# Substitutions in an antibody Fv against a Paraburkholderia TetR-type protein

The surface covered by this Fv was mostly helical, with acidic side chains and several arginines lying around a hydrophobic patch and an adjoining loop. It belongs to an HTH tetR-type domain-containing protein from Paraburkholderia, of which the sequence below may be just one domain. All structures and binding effects described here were computed, and none were measured.

Target sequence: MKRTRKHALDTRAQILDAAERVFMQRGVSRASLSDVAEAAGVTRGAVYGHFRNKLAVFEALFEDASLPVDPFIATWSEWDDDPLGHLQRNLTFLLSQVLSAGSARRLYTIILSRCEPAVETEVFWHRIDESRRHAETQIDHALRAAIERNQLRPDLNTQRAAAVIHASLTGFFLRSLREPLPPAPEAEARWVVASVLRGFSFS

Starting Fv: VH: QVQLVQSGAEVKKPGSSVKVSCKASGYTFTFLRIHWVRQAPGQGLEWIGWIYHDDGDTEYNEKFKGKATITADESTNTAYMELSSLRSEDTAVYYCARLPTFFLSPYWGQGTLVTVSS VL: DIQMTQSPSTLSASVGDRVTITCRSSQSLSRRNGNNFLEWYQQKPGKAPKLLIYKAFILESGVPARFSGSGSGTEFTLTISSLQPDDFATYYCFQKFDLPYTFGQGTKVEVK

Here is the predicted structure of the unmutated complex.
Amino acid sequence: MKRTRKHALDTRAQILDAAERVFMQRGVSRASLSDVAEAAGVTRGAVYGHFRNKLAVFEALFEDASLPVDPFIATWSEWDDDPLGHLQRNLTFLLSQVLSAGSARRLYTIILSRCEPAVETEVFWHRIDESRRHAETQIDHALRAAIERNQLRPDLNTQRAAAVIHASLTGFFLRSLREPLPPAPEAEARWVVASVLRGFSFS
Amino acid sequence: QVQLVQSGAEVKKPGSSVKVSCKASGYTFTFLRIHWVRQAPGQGLEWIGWIYHDDGDTEYNEKFKGKATITADESTNTAYMELSSLRSEDTAVYYCARLPTFFLSPYWGQGTLVTVSS
Amino acid sequence: DIQMTQSPSTLSASVGDRVTITCRSSQSLSRRNGNNFLEWYQQKPGKAPKLLIYKAFILESGVPARFSGSGSGTEFTLTISSLQPDDFATYYCFQKFDLPYTFGQGTKVEVK
């Protein structure tokens, strides 16, 4: 039982690593579970033994990943009497990860660049839209905490500000896909995030 | 705003059946996995199963196979759970829920009390 | 089935106390990438459960930071650093690692 479960977990991870590569290369719409099986060096039956369909693979790819966003945003409000500074540090870390070579960059490339909208892919777009809304909600909560600490003006429309912040960081990320990676990604991220947040610190 | 709104409390006799509804508003439940959870009076929570609307796939806790039948109606944005051959130990509050994922925020219905008594 | 065992079953505490609740699973809840598929829920009488923590340590949006989660594998802990009046409730751990999904039996935190 323990060895069988460990082998199954290793095979599952192997399938997900292959799925990441296939989604990056072919896009989510054109990728098939046969492509994933070939890339993983397993049978189609092994893939279907772990995942009922392509959506399940897509969801698991992100669910299993150690992505940096949730822990930093979700835990900052009580541990730091500087919520705006905490938000700035968390956004800087997130942006630096996606400006660096690595799994975060590959995964965010998939959801922001490798899924074409179509009737057949509507469920994937639903997931991507929910991820965007979730991220903006987390930023919005941080901005409201900053207002409670008198770091921002109380009449700031935090939902609109969160949308602008998210869109700006997304835009810098997408631009980076067409350019060489910055040699100092954390410094680049720090400058970008500071610049964006500075726009909300006056009045 | 997403809400899961459940049908009202039911009082049923042993041997009968009941069908609890769970209507999603502010969002279509197409492409959602809706879970059902029960809580007998004074007891803990138990996972019953889920339905994945886009291809009709369901999963059940083995304990509830034959007792619970989970269905969905896309046209009304509503999931259902039917409990058959009701017995007094089926008395419980039944919740529908969307559980959290990387992509999805959680939401819970308000619960439906099903009372089975003579 | 993965069995989830909480301790204690009941805990009497005062406002300001540090509260610790333990959840043990019969099998590891860890994926290869280190994520643990364990959630913590709070439930008040007559209300639906409310998510506090997912993936063992990630706070759900809007949950006060006095709540924290820790642990991995088969042992997990929910901590309330300074208990507030709103925190008197029953707490459940929940695994989403493997079917069937299972809850712990619950821990009732009540006023001393």

HC and LC mark the binder's heavy and light chains, each numbered sequentially rather than by an antibody scheme. Every variant was built on the best design so far, the incumbent, and compared with it.

## 1. LC Leu29→Asp, Ser30→Arg and Ile58→Thr

Under LC Leu29→Asp, Ser30→Arg and Ile58→Thr, predicted affinity moved sharply downward. The variant could not be placed reliably on the target, and the starting design remained the incumbent.

LC Leu29 and Ser30, in CDR-L1, had made no lasting target contact, while LC Ile58, in CDR-L2, had rested against target Asp70. Two new charges may have disturbed the first loop, or the smaller, polar threonine may have weakened packing by the second. This variant could not separate those possibilities.

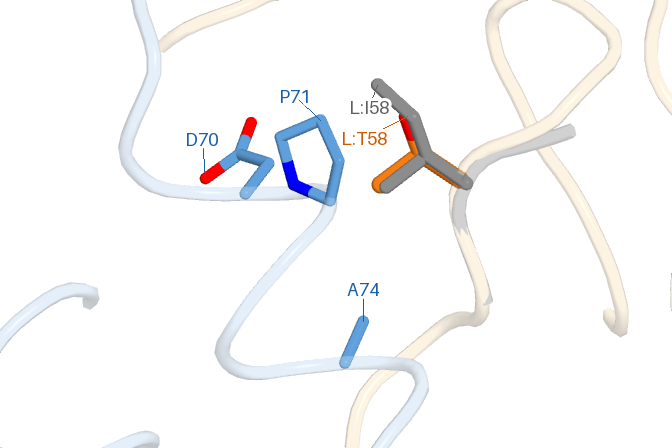
LC Ile58→Thr overlaid on the incumbent's pose near target Asp70, Pro71 and Ala74, with the old side chain gray, the new one orange and target residues blue. In every panel, a dashed line is a polar contact in that particular model; the text goes by what most predictions agree on, which may be fewer bonds.

## 2. LC Asn33→Arg

As a result of LC Asn33→Arg, predicted affinity toward the target was gained, and this variant became the incumbent.

The asparagine, in CDR-L1, had hydrogen-bonded to the backbone of target Asp64. Arginine formed salt bridges with target Asp17 and Glu20 and packed against target Leu16 and Asp64, while its backbone bonded to that of target Ser66. The likely explanation was reach combined with charge, since a long cationic side chain could engage acids that asparagine had left unused.

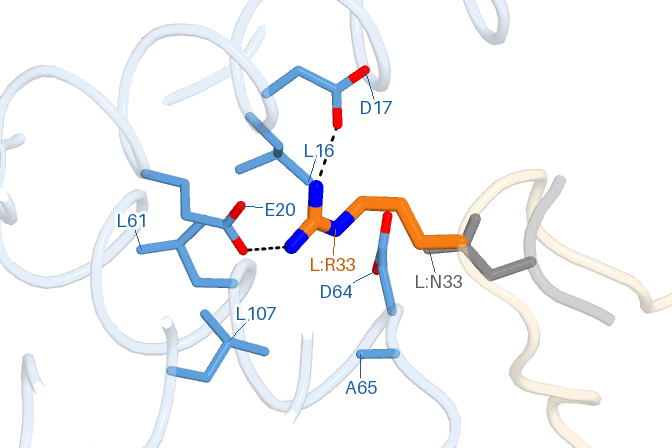
LC Asn33→Arg with target Leu16, Asp17, Glu20 and Asp64.

## 3. HC Ser105→Ile with LC Phe57→Arg and Ile58→Phe

Grafting HC Ser105→Ile, LC Phe57→Arg and LC Ile58→Phe onto the incumbent loosened its predicted grip on the target, so the set was dropped.

In CDR-H3, HC Ile105 packed against target His134, which serine had only grazed. LC position 57 merely brushed target Ser66 with either side chain. LC Phe58 kept the contact with target Asp70 and traded Ile73 for Pro71 and Ala74. Elsewhere, LC Ser61 gained a hydrogen bond to target Gln138, and LC Arg33 lost target Leu16. These mixed changes did not identify a culprit.

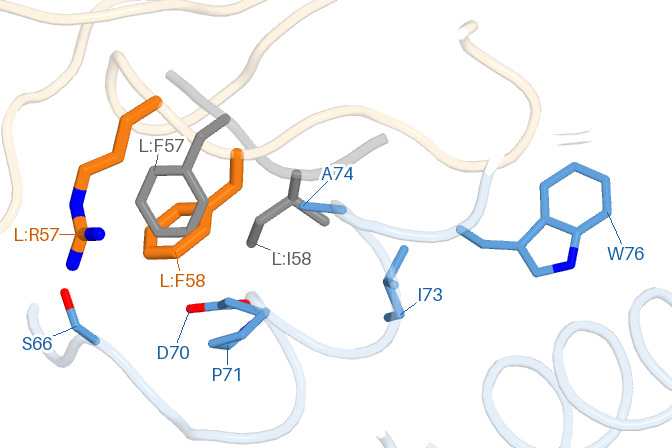
LC Ile58→Phe and Phe57→Arg with target Ser66, Asp70, Pro71, Ile73 and Ala74.

## 4. HC Phe102→Leu and Leu104→Lys with LC Ser61→Asp

For the variant carrying HC Phe102→Leu, HC Leu104→Lys and LC Ser61→Asp, predicted affinity was far lower than the incumbent's. No dependable binding arrangement emerged, and the incumbent stayed.

HC Phe102, in CDR-H3, had nestled against target Phe62, Leu67, Val69 and Ile111, with a backbone hydrogen bond to Glu63. HC Leu104 had lain against target Glu130, and LC Ser61 had hydrogen-bonded to target His141. Leucine may have filled the hydrophobic site less well than a ring, although either new charge could also have contributed.

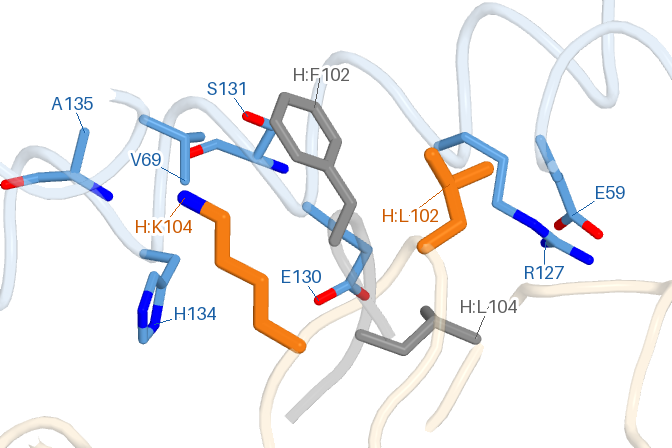
HC Phe102→Leu and Leu104→Lys overlaid on the incumbent's pose near target Glu59, Val69, Arg127 and Glu130.

## 5. HC Phe102→Met, Phe103→Glu and Leu104→Arg

Under HC Phe102→Met, Phe103→Glu and Leu104→Arg, modelled affinity fell steeply. The complex again lacked a trustworthy structure, and nothing was kept.

HC Phe103 had packed against target Phe58, Glu59, Phe62, Arg127 and Ile128. Glutamate there would put a negative charge among hydrophobic groups and beside another acid, which was a plausible cost. However, the neighbouring ring and the leucine against target Glu130 were replaced too, so no single substitution could be blamed.

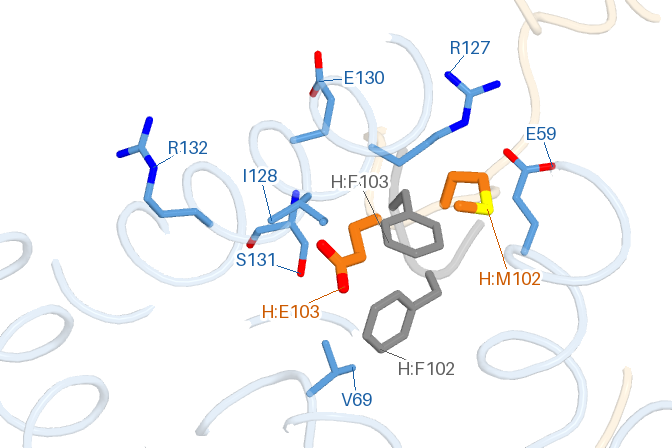
HC Phe102→Met and Phe103→Glu overlaid on the incumbent's pose near target Glu59, Val69, Arg127 and Ile128.

## 6. HC Phe31→Tyr with LC Phe57→Arg and Ile58→Phe

HC Phe31→Tyr, LC Phe57→Arg and LC Ile58→Phe together resulted in a loss of predicted affinity, and the incumbent held.

In CDR-H1, HC Tyr31 retained the packing against target Val123 and the backbone hydrogen bond to Arg127, but exchanged target Leu55 for His126. LC Arg57 hardly reached target Ser66, and LC Phe58 lay against target Asp70 and Pro71 rather than Asp70 and Ile73. The LC pair was shared with variant 3, which made it the main suspect without distinguishing its members.

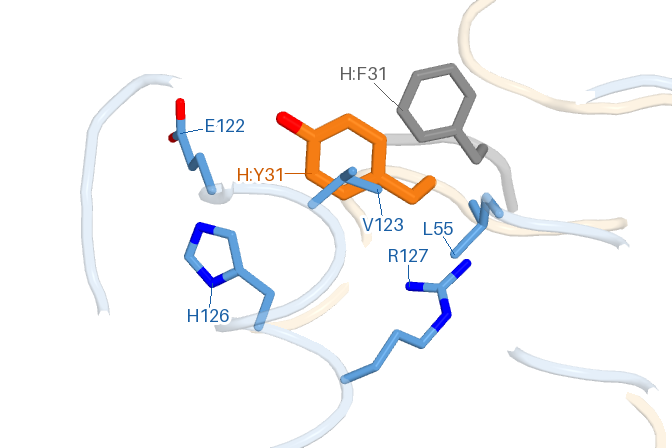
HC Phe31→Tyr with target Leu55, Val123, His126 and Arg127.

## 7. LC Arg33→Gly

Putting LC Arg33→Gly into the incumbent weakened its predicted hold on the target, so arginine stayed.

Glycine made backbone hydrogen bonds with target Asp64 and Ser66, but the salt bridges to target Asp17 and Glu20 disappeared, as did the packing against Leu16. A new contact between HC Leu104 and target Arg127 evidently did not compensate. This suggested that the benefit in variant 2 had come from the side chain.

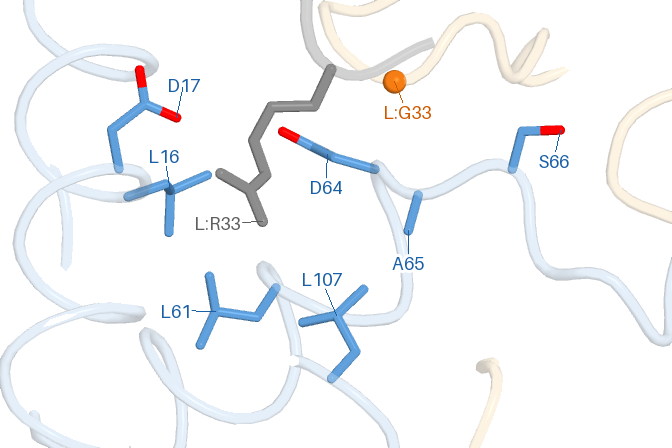
LC Arg33→Gly with target Leu16, Asp17, Asp64 and Ser66.

## 8. HC Phe31→Tyr

With HC Phe31→Tyr alone, predicted affinity was similar to that of the incumbent, which was retained.

Tyrosine packed against target Leu55 and Val123 as phenylalanine had. The backbone hydrogen bond to target Arg127 was lost, while LC Arg32 picked up target Leu9. The site apparently tolerated a hydroxyl without rewarding it, pointing further toward the LC pair as the problem in variant 6.

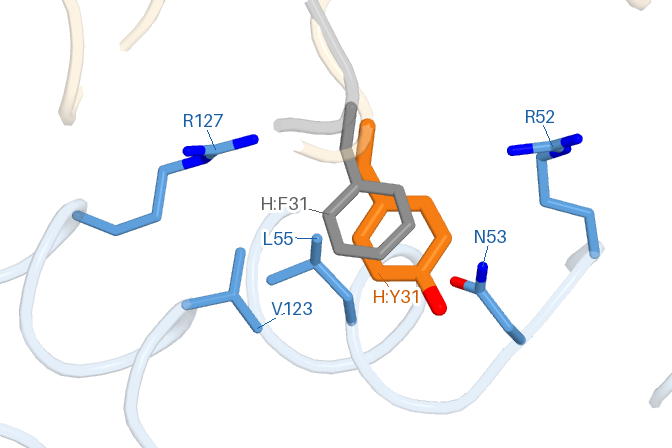
HC Phe31→Tyr with target Leu55, Val123 and Arg127.

## 9. HC Phe103→Asn

Under HC Phe103→Asn, computed affinity dropped by a large margin. No credible placement on the target remained, and the substitution was discarded.

This isolated the ring that had contacted target Phe58, Glu59, Phe62, Arg127 and Ile128. A short, polar amide offers little surface for aromatic or hydrophobic packing, so the binder had probably lost an anchor. Removing that ring could also have been enough to explain variant 5.

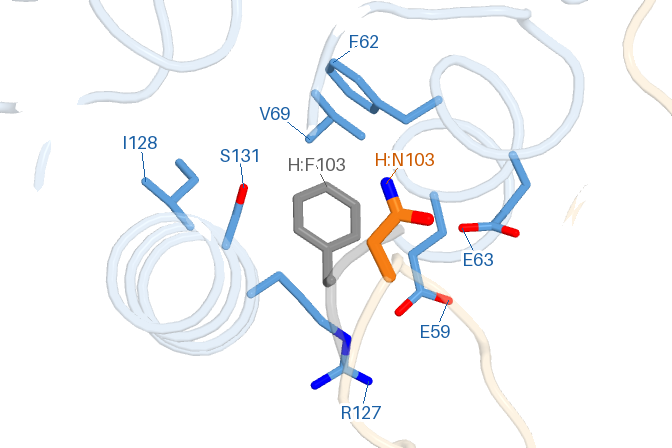
HC Phe103→Asn overlaid on the incumbent's pose near target Glu59, Phe62, Arg127 and Ile128.

## 10. HC Ser105→Pro

As a result of HC Ser105→Pro, predicted affinity was neither appreciably gained nor lost, so serine was kept.

Proline packed against target Arg127, whereas serine had only skimmed target His134. HC Tyr27 gained a contact with target Val123, but LC Arg32 lost target Ala13 and LC Arg33 lost target Leu16. The loop seemed to accept proline's backbone restriction, with the gains and losses perhaps cancelling.

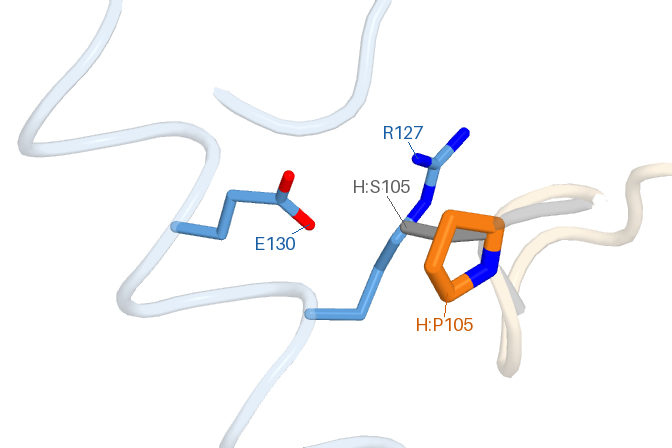
HC Ser105→Pro near target Arg127 and Glu130, with the old binder overlaid on the new pose.

## 11. HC Leu32→Tyr

Grafting HC Leu32→Tyr onto the incumbent left its predicted grip essentially unchanged, and it was not carried forward.

The CDR-H1 leucine had had no consistent partner. Tyrosine hydrogen-bonded to target His126 and packed against His126 and Arg127, and the binder shifted. HC Phe31 left target Leu55 and picked up Glu122 and His126, while HC Arg33 formed a salt bridge with target Glu59. Meanwhile, HC Tyr52 and Asp55 lost their contacts with target Arg52. The new interactions appeared to have been paid for with old ones.

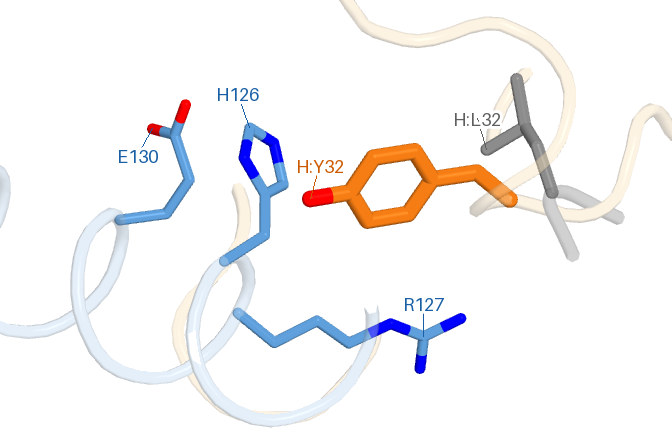
HC Leu32→Tyr with target His126, Arg127 and Glu130.

## 12. LC Arg33→Phe

The LC Arg33→Phe variant had far lower predicted affinity than the incumbent, and arginine was retained.

The ring lay against target Asp64 and Ala65, without the salt bridges to Asp17 and Glu20, the Leu16 contact or the Ser66 backbone bond. Bulk was evidently no substitute for charge. Phenylalanine cost more than glycine had, perhaps because a rigid, nonpolar ring suited this acidic spot less than no side chain at all.

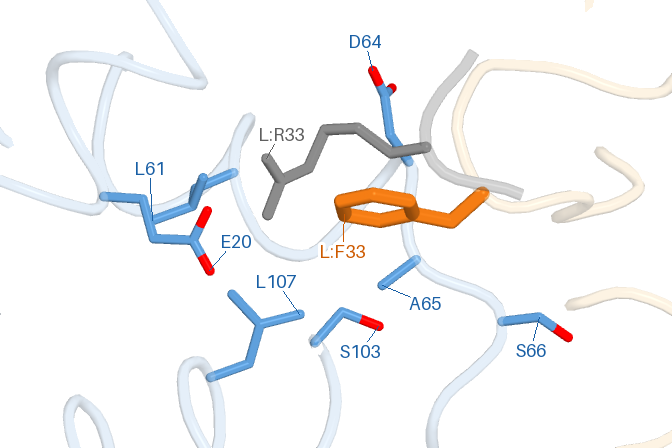
LC Arg33→Phe with target Glu20, Asp64, Ala65 and Ser66.

## 13. LC Ile58→Phe

Under LC Ile58→Phe alone, predicted affinity moved upward, making this the incumbent.

Isoleucine had contacted target Asp70 and Ile73, whereas the ring settled along target Ser66, Leu67 and Pro68. HC Phe103 also gained target Ile111 and LC Ala65 gained target Trp76, although LC Arg31 lost target Asp64.

A flat aromatic face plausibly suited this stretch of loop. In variants 3 and 6, the same phenylalanine had stayed by target Asp70 and Pro71. Both contained LC Phe57→Arg, so that neighbour may have prevented the more favorable seating, though it was never tested alone.

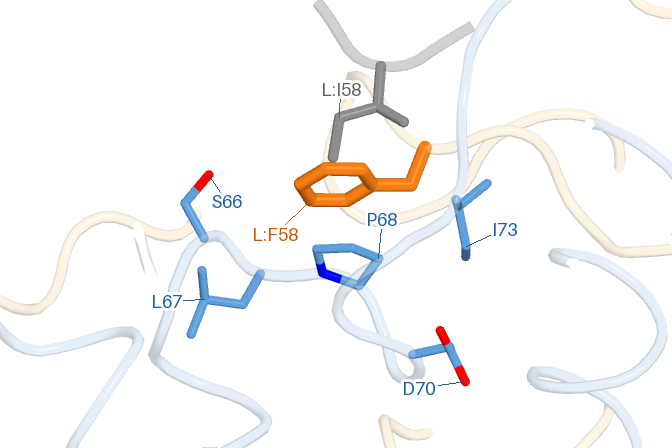
LC Ile58→Phe with target Ser66, Leu67, Pro68, Asp70 and Ile73.

## 14. HC Tyr52→Asn and Leu104→Arg with LC Asn35→Ala

HC Tyr52→Asn, HC Leu104→Arg and LC Asn35→Ala together brought a gain in predicted affinity, and all three were kept.

HC Leu104, by then resting on target Val123 and Phe124, gave way to an arginine that formed a salt bridge with target Glu59. In CDR-H2, HC Asn52 only grazed target Arg52, against which tyrosine had packed. LC Ala35 lost the hydrogen bond to target Glu63's backbone but preserved the backbone bond to Asp64 and the packing against Asp64 and Ala65. LC Arg32 switched from target Asp17 to Asp10, coming near the like-charged Lys6, and LC Arg31 regained target Asp64. HC Phe31 lost target Leu55, and LC Lys55 lost its bond to target Leu67's backbone.

The Glu59 salt bridge was an appealing explanation, but the credit belonged to the set. HC Arg104 was at least acceptable with both neighbouring phenylalanines intact, unlike its setting in variant 5.

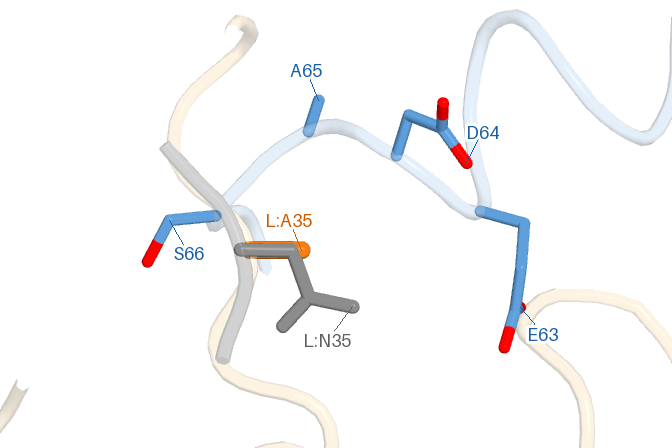
LC Asn35→Ala with target Glu63, Asp64, Ala65 and Ser66.

## What the predictions favor against this target

Variant 14 was the best design overall, with a confidently modelled interface and far better predicted binding than the start. It carried HC Tyr52→Asn and Leu104→Arg, plus LC Asn33→Arg, Asn35→Ala and Ile58→Phe.

Final Fv: VH: QVQLVQSGAEVKKPGSSVKVSCKASGYTFTFLRIHWVRQAPGQGLEWIGWINHDDGDTEYNEKFKGKATITADESTNTAYMELSSLRSEDTAVYYCARLPTFFRSPYWGQGTLVTVSS VL: DIQMTQSPSTLSASVGDRVTITCRSSQSLSRRRGANFLEWYQQKPGKAPKLLIYKAFFLESGVPARFSGSGSGTEFTLTISSLQPDDFATYYCFQKFDLPYTFGQGTKVEVK

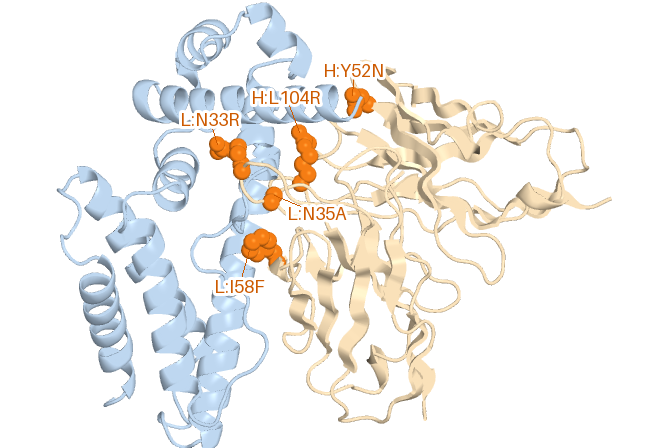
The final complex, with the target pale blue, the binder pale orange and side chains that differ from the start as orange spheres.

The predictions favored an aromatic core, with HC Phe102 and Phe103 covering the patch around target Phe58, Phe62, Val69, Ile111 and Phe124. The evidence was firmest for HC Phe103, since Phe102 was never replaced alone. They also favored a long cationic side chain at LC 33, reaching target Asp17 and Glu20, and an aromatic ring at LC 58 along target Ser66 to Pro68.

Complementary charges surrounded that core. HC Arg104 paired with target Glu59, HC Asp54 and Asp55 with target Arg52, LC Arg32 with target Asp10, LC Glu60 with target Arg127, and LC Asp98 with target Arg5, though none of these pairs was tested in isolation. The single substitutions tried at HC 31, 32 and 105 made little predicted difference.

The predictions argued against small polar or acidic residues at HC 103, glycine or especially phenylalanine at LC 33, and, less certainly, arginine at LC 57 beside LC Phe58.